The target is a membrane lipoprotein from Halorhabdus; the sequence shown may be a single domain of it.

Target sequence: MDAAISRRTLLAVAGSGALAGLSGCLAEGNPAETETTLSLTDTATGETRTPVKNEEVSLGRLEYYYFEFSLDGPTEVSYQVDVVRGDPIHSYLVTPEEYEILAEEESGFEAIEGSIVEETYSGTATVSLDSGDYRLIIVNTNADVLPENA

Starting design, a 75-residue minibinder and the first working design: SKRYYMPRGDIPFEFEGEINILKAFYAKENDDGSYTLLYIIEAPSGEERFIRRELSAEEFERFLERVRRERRAAR

The predicted pose of the binder on its target:
């Protein structure tokens, strides 16, 4: 039985690395074993929801995973990602527009300012966002990558 | 705002005088406009290597242009 992830709430469900379908070959190797928690606090009411709680995701080198969520109004979005084993990660939030750029592969994307955590084994970020659709992206950047002299 | 890249796909890629396969790359824009590029290549032997480079914006644009060109040629 598949674990249903948040699809049964108003919040969007986290997707696997479907954008990395060919990178499924990259899922093999030395994965980053991660745990993610995403909390949403309505700034008008103070009510907090936690649509992603201690969600475990295994990421091979240069693989990424995302959690999709929707906001009804002004919200304080907070997340924490911990690496329990393996490579360190980068993580950030993106808007739907920037996500579509990512899906095209060659365009690049811009992360929401203040949401970025880089090369870490334990990271947290908190940002204030308006209503809309968003994604939290976690990527294994592989701390063991050897430098190349150009 | 800083840009990030995470494309996928197998692309022919010359490295150290041999044709390898570029399996994936990750790039981020640094504060000074340069880029940190991480990429995975597969040698003809099947060995995978993970490579980190620090590129100027101009060097990164040339890298992207090559990736785009090779991808188009493979289609």
């Amino acid at each position: 039985m598949d674990a249903a992830i948040s699809r049964r709430t108003l919040l969007a469900v986290a997707g696997s690395g479907a954008l990395a379908g060919l990178s499924g070959c990259l899922a093999e190797g030395n994965p980053a074993e991660t745990e993610t928690t995403l909390s949403l606090t309505d700034t008008a009411t103070g009510e907090t929801r936690t649509p992603v709680k201690n969600e475990e995701v295994s990421l091979g080198r240069l693989e990424y995973y995302y959690f999709e969520f929707s906001l009804d109004g002004p919200t304080e979005v907070s997340y924490q990602v911990d690496v329990v084993r393996g490579d360190p990660i980068h993580s950030y939030l993106v808007t739907p527009e920037e996500y579509e750029i990512l899906a095209e592969e060659e365009s690049g994307f811009e992360a929401i300012e203040g949401s970025i955590v880089e090369e870490t084994y334990s990271g947290t970020a908190t940002v204030s966002l308006d209503s809309g659709d968003y994604r939290l992206i976690i990527v294994n950047t592989n701390a063991d990558v050897l430098p190349e002299n150009a | 705002s800083k840009r990030y890249y995470m494309p996928r796909g197998d692309i022919p890629f010359e490295f150290e005088g041999e044709i390898n396969i570029l399996k994936a790359f990750y790039a981020k824009e640094n504060d000074d406009g340069s880029y940190t590029l991480l990429y995975i290549i597969e040698a003809p032997s099947g060995e995978e290597r993970f490579i980190r480079r620090e590129l100027s914006a101009e060097e990164f644009e040339r890298f992207l242009e090559r990736v785009r060109r090779e991808r188009r040629a493979a289609r």

The structures below are computer models, and whether each mutation helped or hurt binding is likewise a computed prediction that no experiment has confirmed.

Design 1: Y5N, Y26A, R53L

In the working design, binder Y5 on strand 1 packed against target E106, S107 and G108. Y26 on strand 3 lay against target V139 and T141, while R53 on strand 5 only grazed E148. The mutations replaced these with N, A and L. The three together were predicted to impair binding, and the working design stayed as it was. The variant could not be placed on the target with confidence, so its new contacts are unknown. A likely factor is the loss of two large aromatic side chains, though the individual effects cannot be separated.

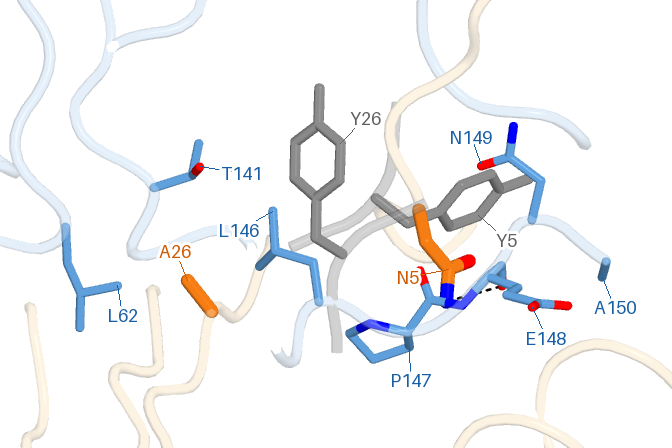
Y5N and Y26A on the binder with target residues L62, T141, L146, P147, E148, N149 and A150; old side chains are gray, new ones orange and target residues blue. Dashes in these pictures mark polar contacts in a single prediction; the description keeps to bonds found in a majority of the models.

Design 2: E48K

E48, on binder strand 5, made only slight contact with target L26. This single mutation swapped its negative charge for a positive one. Computed binding was essentially unchanged, and the mutation was not carried forward. K48 packed more fully on L26, but that contact evidently added little, perhaps because L26 offers no charge for lysine to pair with.

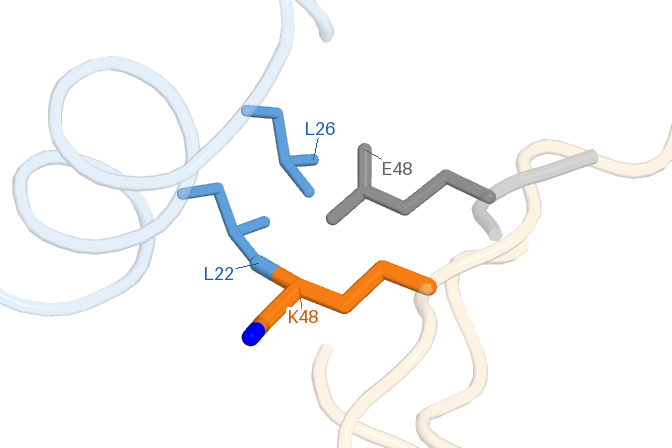
E48K on the binder with target residues L22 and L26.

Design 3: Y4T, M6E, F25M

Y4 on strand 1 packed on target Y92 and F109, shared a backbone hydrogen bond with F109 and made a further hydrogen bond to E118. M6, on the same strand, sat among target Y64, L102, F109 and V139. F25 on strand 3 lightly touched L62. With all three replaced, the modelled interface deteriorated, and the working design was kept. No reliable placement was obtained. One plausible reason is that T4 is too small to replace the tyrosine's packing and E6 puts a negative charge where an apolar side chain had been, but the mutations were not tested apart.

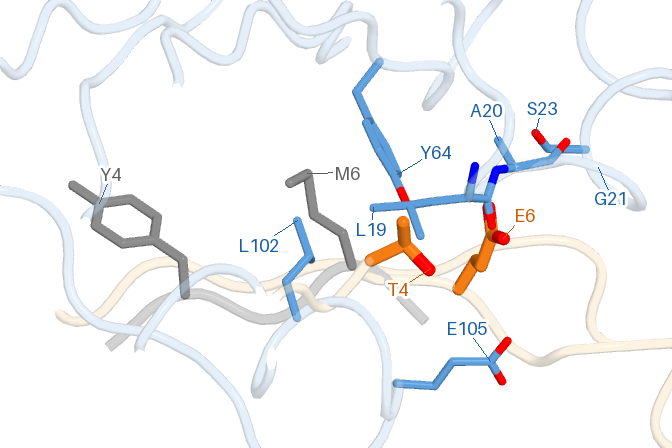
Y4T and M6E, with the variant laid onto the earlier design's pose, and target residues L19, A20, G21, S23, Y64, L102 and E105.

Design 4: R3P, R8P, F50M

R3 on strand 1 hydrogen-bonded to the backbone of target S107 and G108, and packed on and formed a salt bridge with E110. R8, further along the strand, packed on E105. F50 on strand 5 covered R61 and V145. Predicted affinity was lower with P, P and M at these positions, so none was kept. The model gave no dependable view of the new contacts. Proline at position 3 cannot supply arginine's positive charge to E110, which may have contributed.

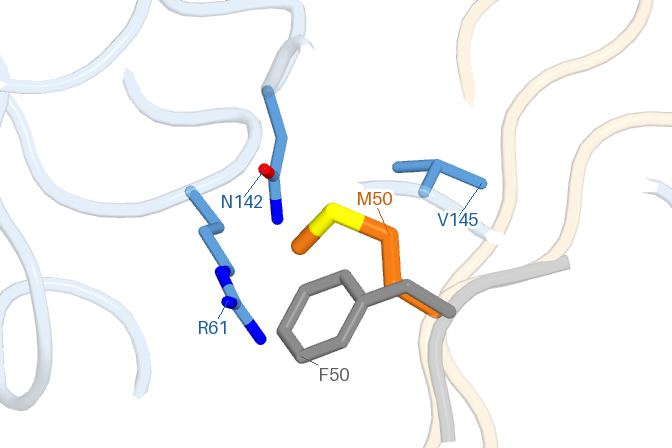
F50M, with the variant laid onto the earlier design's pose, and target residues R61, N142 and V145.

Design 5: F15E, K28R, F50L

F15 on strand 2 had no steady contact with the target. K28 on strand 3 formed a salt bridge with target E118, and F50 again packed on R61 and V145. Predicted affinity came out level with the working design, which was retained. The binder shifted on the target: R28 only brushed H90 and E118, while L50 packed on R61, L62, A143 and L146. Leucine is also apolar, so its new packing may have offset the weaker contact at position 28.

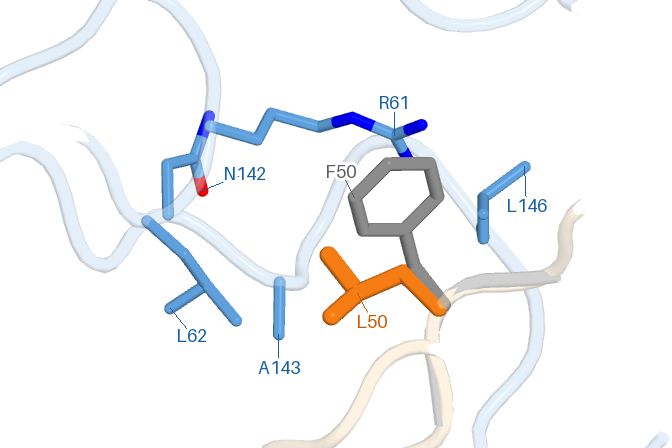
F50L, with the old binder laid onto the new pose, and target residues R61, L62, N142, A143 and L146.

Design 6: R3H, I51H, R71N

R3 made the same contacts with target S107, G108 and E110 as before. I51 on strand 5 scarcely met L146. R71, on the binder's helix, formed salt bridges with target E105 and E106 and packed on E106. The trio of replacements was predicted to weaken binding, and the working design did not change. The new interface could not be modelled confidently. Asparagine carries no charge to pair with the two glutamates, a probable part of the loss.

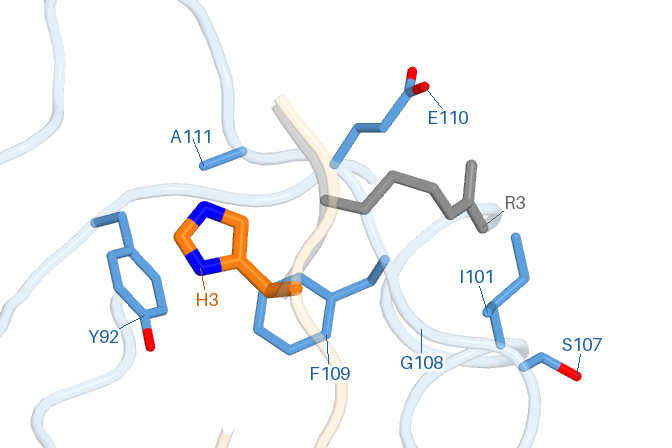
R3H, with the variant laid onto the earlier design's pose, and target residues Y92, I101, S107, G108, F109, E110 and A111.

Design 7: S1K, M6F, R8P

S1, in the binder's leading loop, packed on target E110. M6 contacted Y64, L102, F109 and V139, and R8 packed on E105. Computed binding neither rose nor fell appreciably, and the earlier sequence was retained. The binder moved: K1 touched F109 and E110 only lightly, F6 packed on E106, and P8 had no steady contact. R3 lost its salt bridge with E110 but gained packing on Y92 and a backbone hydrogen bond with F109. These exchanges may roughly cancel.

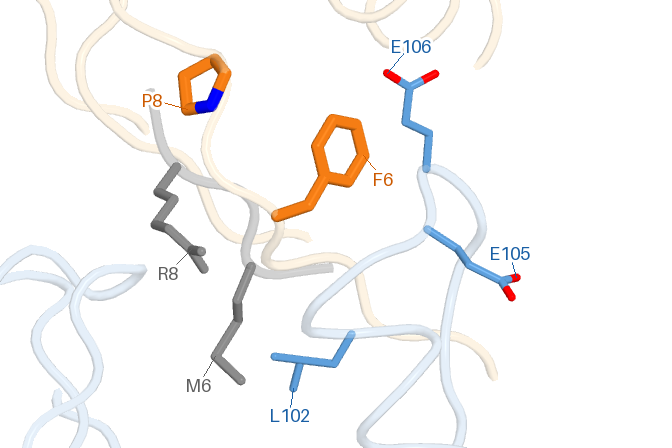
M6F and R8P, with the old binder laid onto the new pose, and target residues L102, E105 and E106.

Design 8: S1H, Y4F, P7Y

S1 packed on target E110. Y4 packed on Y92 and F109, paired with F109 through the backbone and hydrogen-bonded to E118. P7 on strand 1 packed on E105. With H, F and Y in their places, predicted affinity was much higher, and all three mutations entered the working design. F4 kept its packing and backbone pairing and added I116, but lost the bond to E118. Y7 still packed on E105, H1 only skimmed E110 and E113, and R71 gained a hydrogen bond to the backbone of E105. The contacts do not clearly account for so large a gain, nor show which mutation produced it.

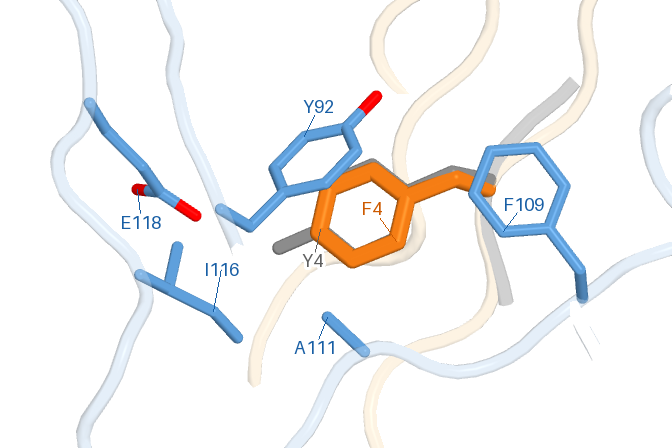
Y4F on the binder with target residues Y92, F109, A111, I116 and E118.

Design 9: Y39F, R53K, R68V

Y39 on strand 4 touched target L62 lightly, and R53 had no steady contact. R68 on the helix hydrogen-bonded to the backbone of target E106. Together the mutations were predicted to weaken binding greatly, and they were dropped. F39 and K53 behaved much like their predecessors, but V68 only brushed L102, A103 and E106, and the binder shifted. R71 also lost its bond to the E105 backbone. Valine's side chain cannot hydrogen-bond, which may explain some of the decline.

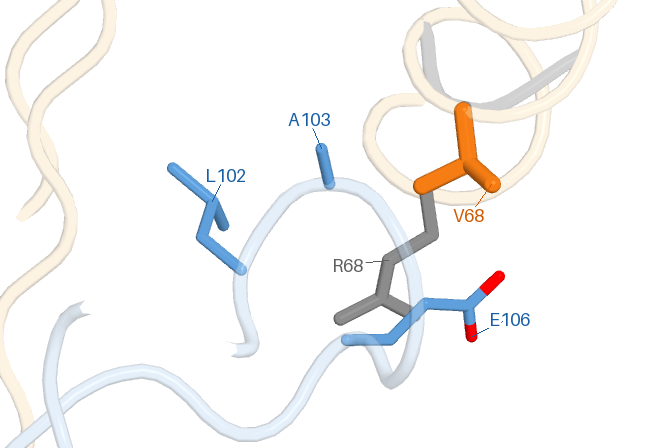
R68V, with the old binder laid onto the new pose, and target residues L102, A103 and E106.

Design 10: E47R

E47, on binder strand 5, had no steady contact with the target. This mutation, made alone, reversed its charge. The modelled interface deteriorated sharply, and E47 was kept. R47 made no steady contact either, yet the binder shifted; F50 gained packing on target A143, and R71 lost its hydrogen bond to the backbone of E105. The direct contacts leave the size of the loss unexplained.

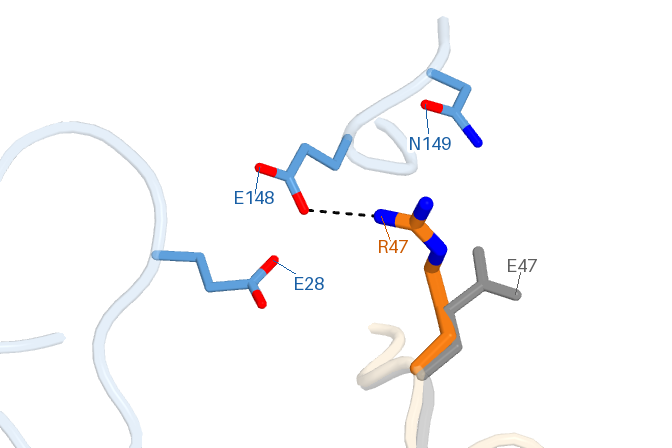
E47R on the binder with target residues E28, E148 and N149.

Design 11: F25W, K28I, R75E

F25 lightly touched target L62. K28 packed on H90 and E118 and formed a salt bridge with E118, while R75, in the closing loop, had no steady contact. Computed binding went down by a wide margin with W, I and E, and the working design stood. I28 still packed on E118 but could not form a salt bridge, having no charge. That is a likely contributor, although the pose also shifted and R71 again lost its bond to the E105 backbone.

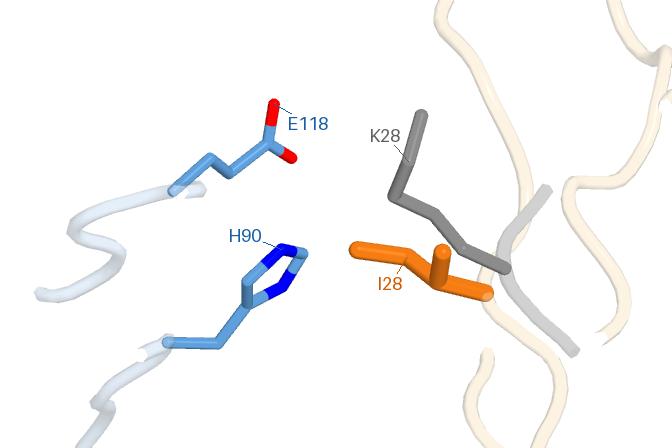
K28I on the binder with target residues H90 and E118.

Design 12: Y7H, Y39M, R52K

Y7 packed on target E105, Y39 touched L62 lightly, and R52 on strand 5 formed a salt bridge with E119. The combination was predicted to impair binding severely and was not adopted. H7 met E105 only weakly, M39 changed little, and K52 grazed A143 instead of pairing with E119. Lysine is also positively charged, so charge alone does not explain the lost salt bridge; its shorter side chain may matter.

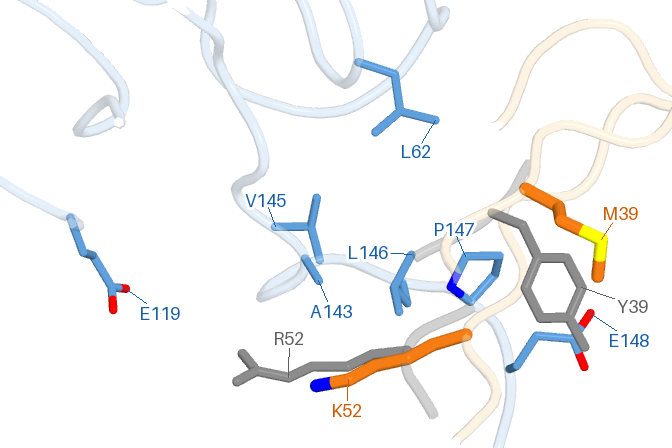
R52K and Y39M on the binder with target residues L62, E119, A143, V145, L146, P147 and E148.

Design 13: M6R, F15D, R53K

M6 packed on target Y64, Y92, L102 and F109. Neither F15 nor R53 had a steady contact. Predicted affinity was higher with R, D and K, and all three were carried forward. R6 still packed on Y64 and L102, and it added a salt bridge with E105 and a hydrogen bond to the backbone of L102. D15 and K53 remained without steady contacts. The new charge pairing at position 6 is the likeliest source of the gain, though the other two mutations were not separated from it.

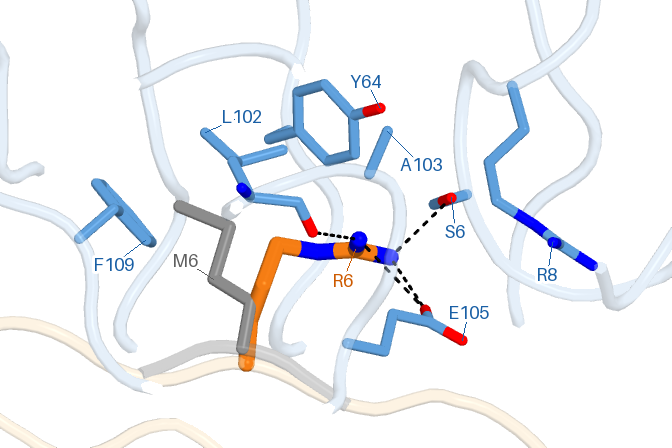
M6R on the binder with target residues S6, R8, Y64, L102, A103, E105 and F109.

Design 14: F4Y, L38K, F50M

F4 packed on target Y92, F109 and I116 and paired with F109 through the backbone. L38 on strand 4 packed on L62 and T141, and F50 covered R61, L62 and N142. These mutations were together predicted to weaken binding by a large amount, so the working design was unchanged. Y4 kept the phenylalanine's contacts and added a hydrogen bond to E118. K38, however, gave up L62 for a hydrogen bond to the backbone of T141, and the salt bridge between R52 and E119 disappeared. A charged lysine is a poorer partner for apolar L62, which may be part of the cause.

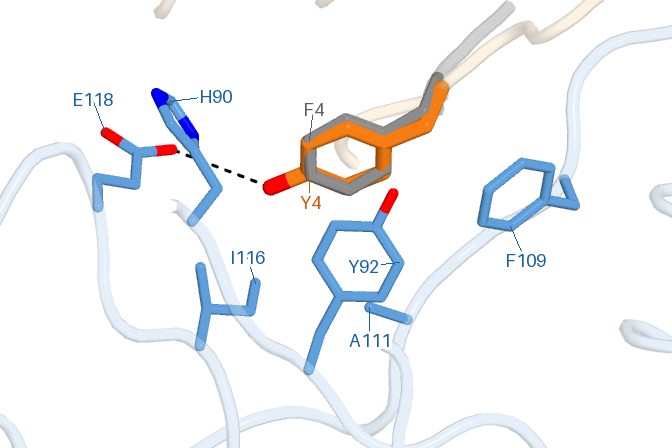
F4Y on the binder with target residues H90, Y92, F109, A111, I116 and E118.

Design 15: K2R, A24K, E48A

K2, in the leading loop, formed a salt bridge with target E118. A24 on strand 3 packed on L62, and E48 had no steady contact. Predicted affinity fell steeply with R, K and A, and none was retained. The variant's placement was too uncertain to read. At position 24, a long charged side chain replaced a small apolar one beside L62, a plausible source of trouble.

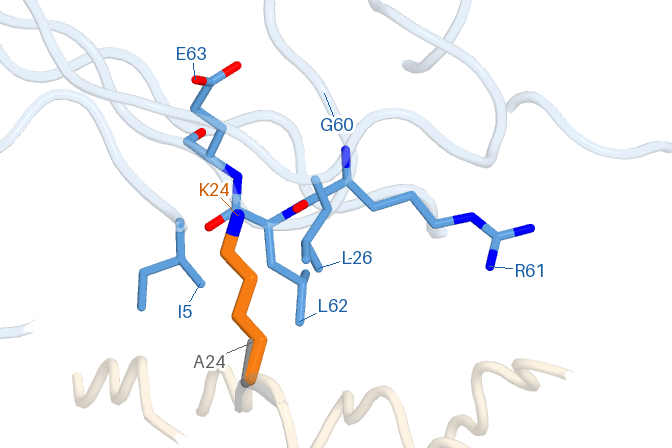
A24K, with the variant laid onto the earlier design's pose, and target residues I5, L26, G60, R61, L62 and E63.

Design 16: F25L, Y26A, R52N

F25 grazed target L62. Y26 packed on L62, H90, V139 and T141 and hydrogen-bonded to H90 and Y92. R52 formed a salt bridge with E119. With L, A and N instead, computed binding dropped heavily, and the working design remained in place. No trustworthy set of new contacts emerged. Alanine can provide neither the tyrosine's broad packing nor its side-chain hydrogen bonds, and asparagine has no charge for E119; either loss could have contributed.

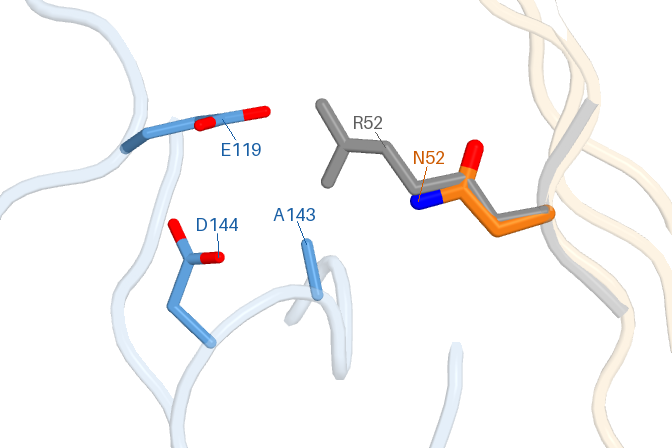
R52N, with the variant laid onto the earlier design's pose, and target residues E119, A143 and D144.

Design 17: F4Y

F4 packed on target Y92, F109 and I116, with a backbone hydrogen bond to F109. Here the mutation to tyrosine was made alone. It was predicted to improve binding and was carried forward. Y4 retained every one of those contacts and added a hydrogen bond to E118. Since nothing else was mutated, the gain belongs to this change, probably through the tyrosine's added polar group.

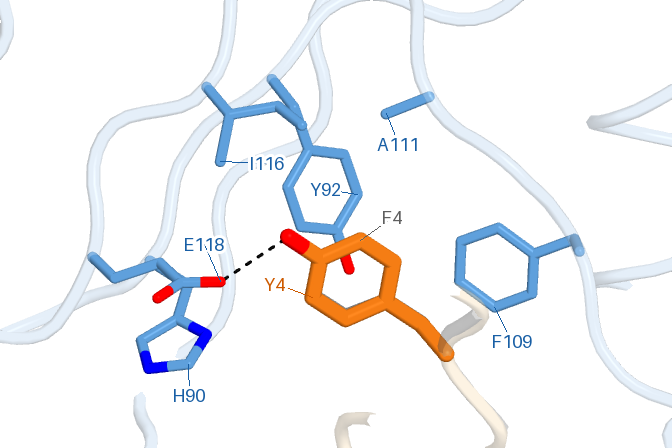
F4Y on the binder with target residues H90, Y92, F109, A111, I116 and E118.

The last working design was the best overall, with predicted affinity far higher than the starting design's. It differs from the start by S1H, M6R, P7Y, F15D and R53K.

Final design: HKRYYRYRGDIPFEDEGEINILKAFYAKENDDGSYTLLYIIEAPSGEERFIRKELSAEEFERFLERVRRERRAAR

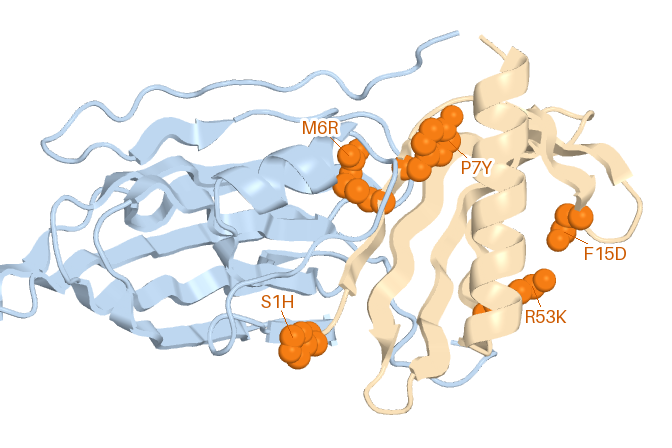
The whole final complex, with the target pale blue, the binder pale orange and the side chains that differ from the start as orange spheres.

What this target wants from a binder

The predictions favor a first strand that combines aromatic and positively charged side chains. Position 4 has the clearest evidence: tyrosine, packing on target Y92, F109 and I116 and bonding to E118, was better than phenylalanine when tested alone. At position 6, arginine suits the site beside target E105 and L102; phenylalanine there came in a neutral combination, and glutamate in a harmful one. Tyrosine at position 7 arrived with a large gain, but its own share is unknown.

The target's acidic residues call for positive partners. In the final model, R3 pairs with E110, K28 with E118, R52 with E119 and R71 with E106, while R68 bonds to the backbone of E106. Replacements at these positions mostly accompanied losses, though K28R came in a neutral set. Around target L62, V139 and T141, the better choices appear to be a small apolar residue at 24, tyrosine at 26 and leucine at 38. Position 50 seems to want a bulky apolar side chain: leucine appeared in a neutral set, methionine in two harmful ones.

What to avoid is loss of charge opposite the glutamates, lysine near L62 at positions 24 or 38, and alanine at 26. Most of these warnings come from combined mutations and remain tentative. E47R, tested alone, is a firmer caution: a position without steady target contact can still matter greatly to predicted binding.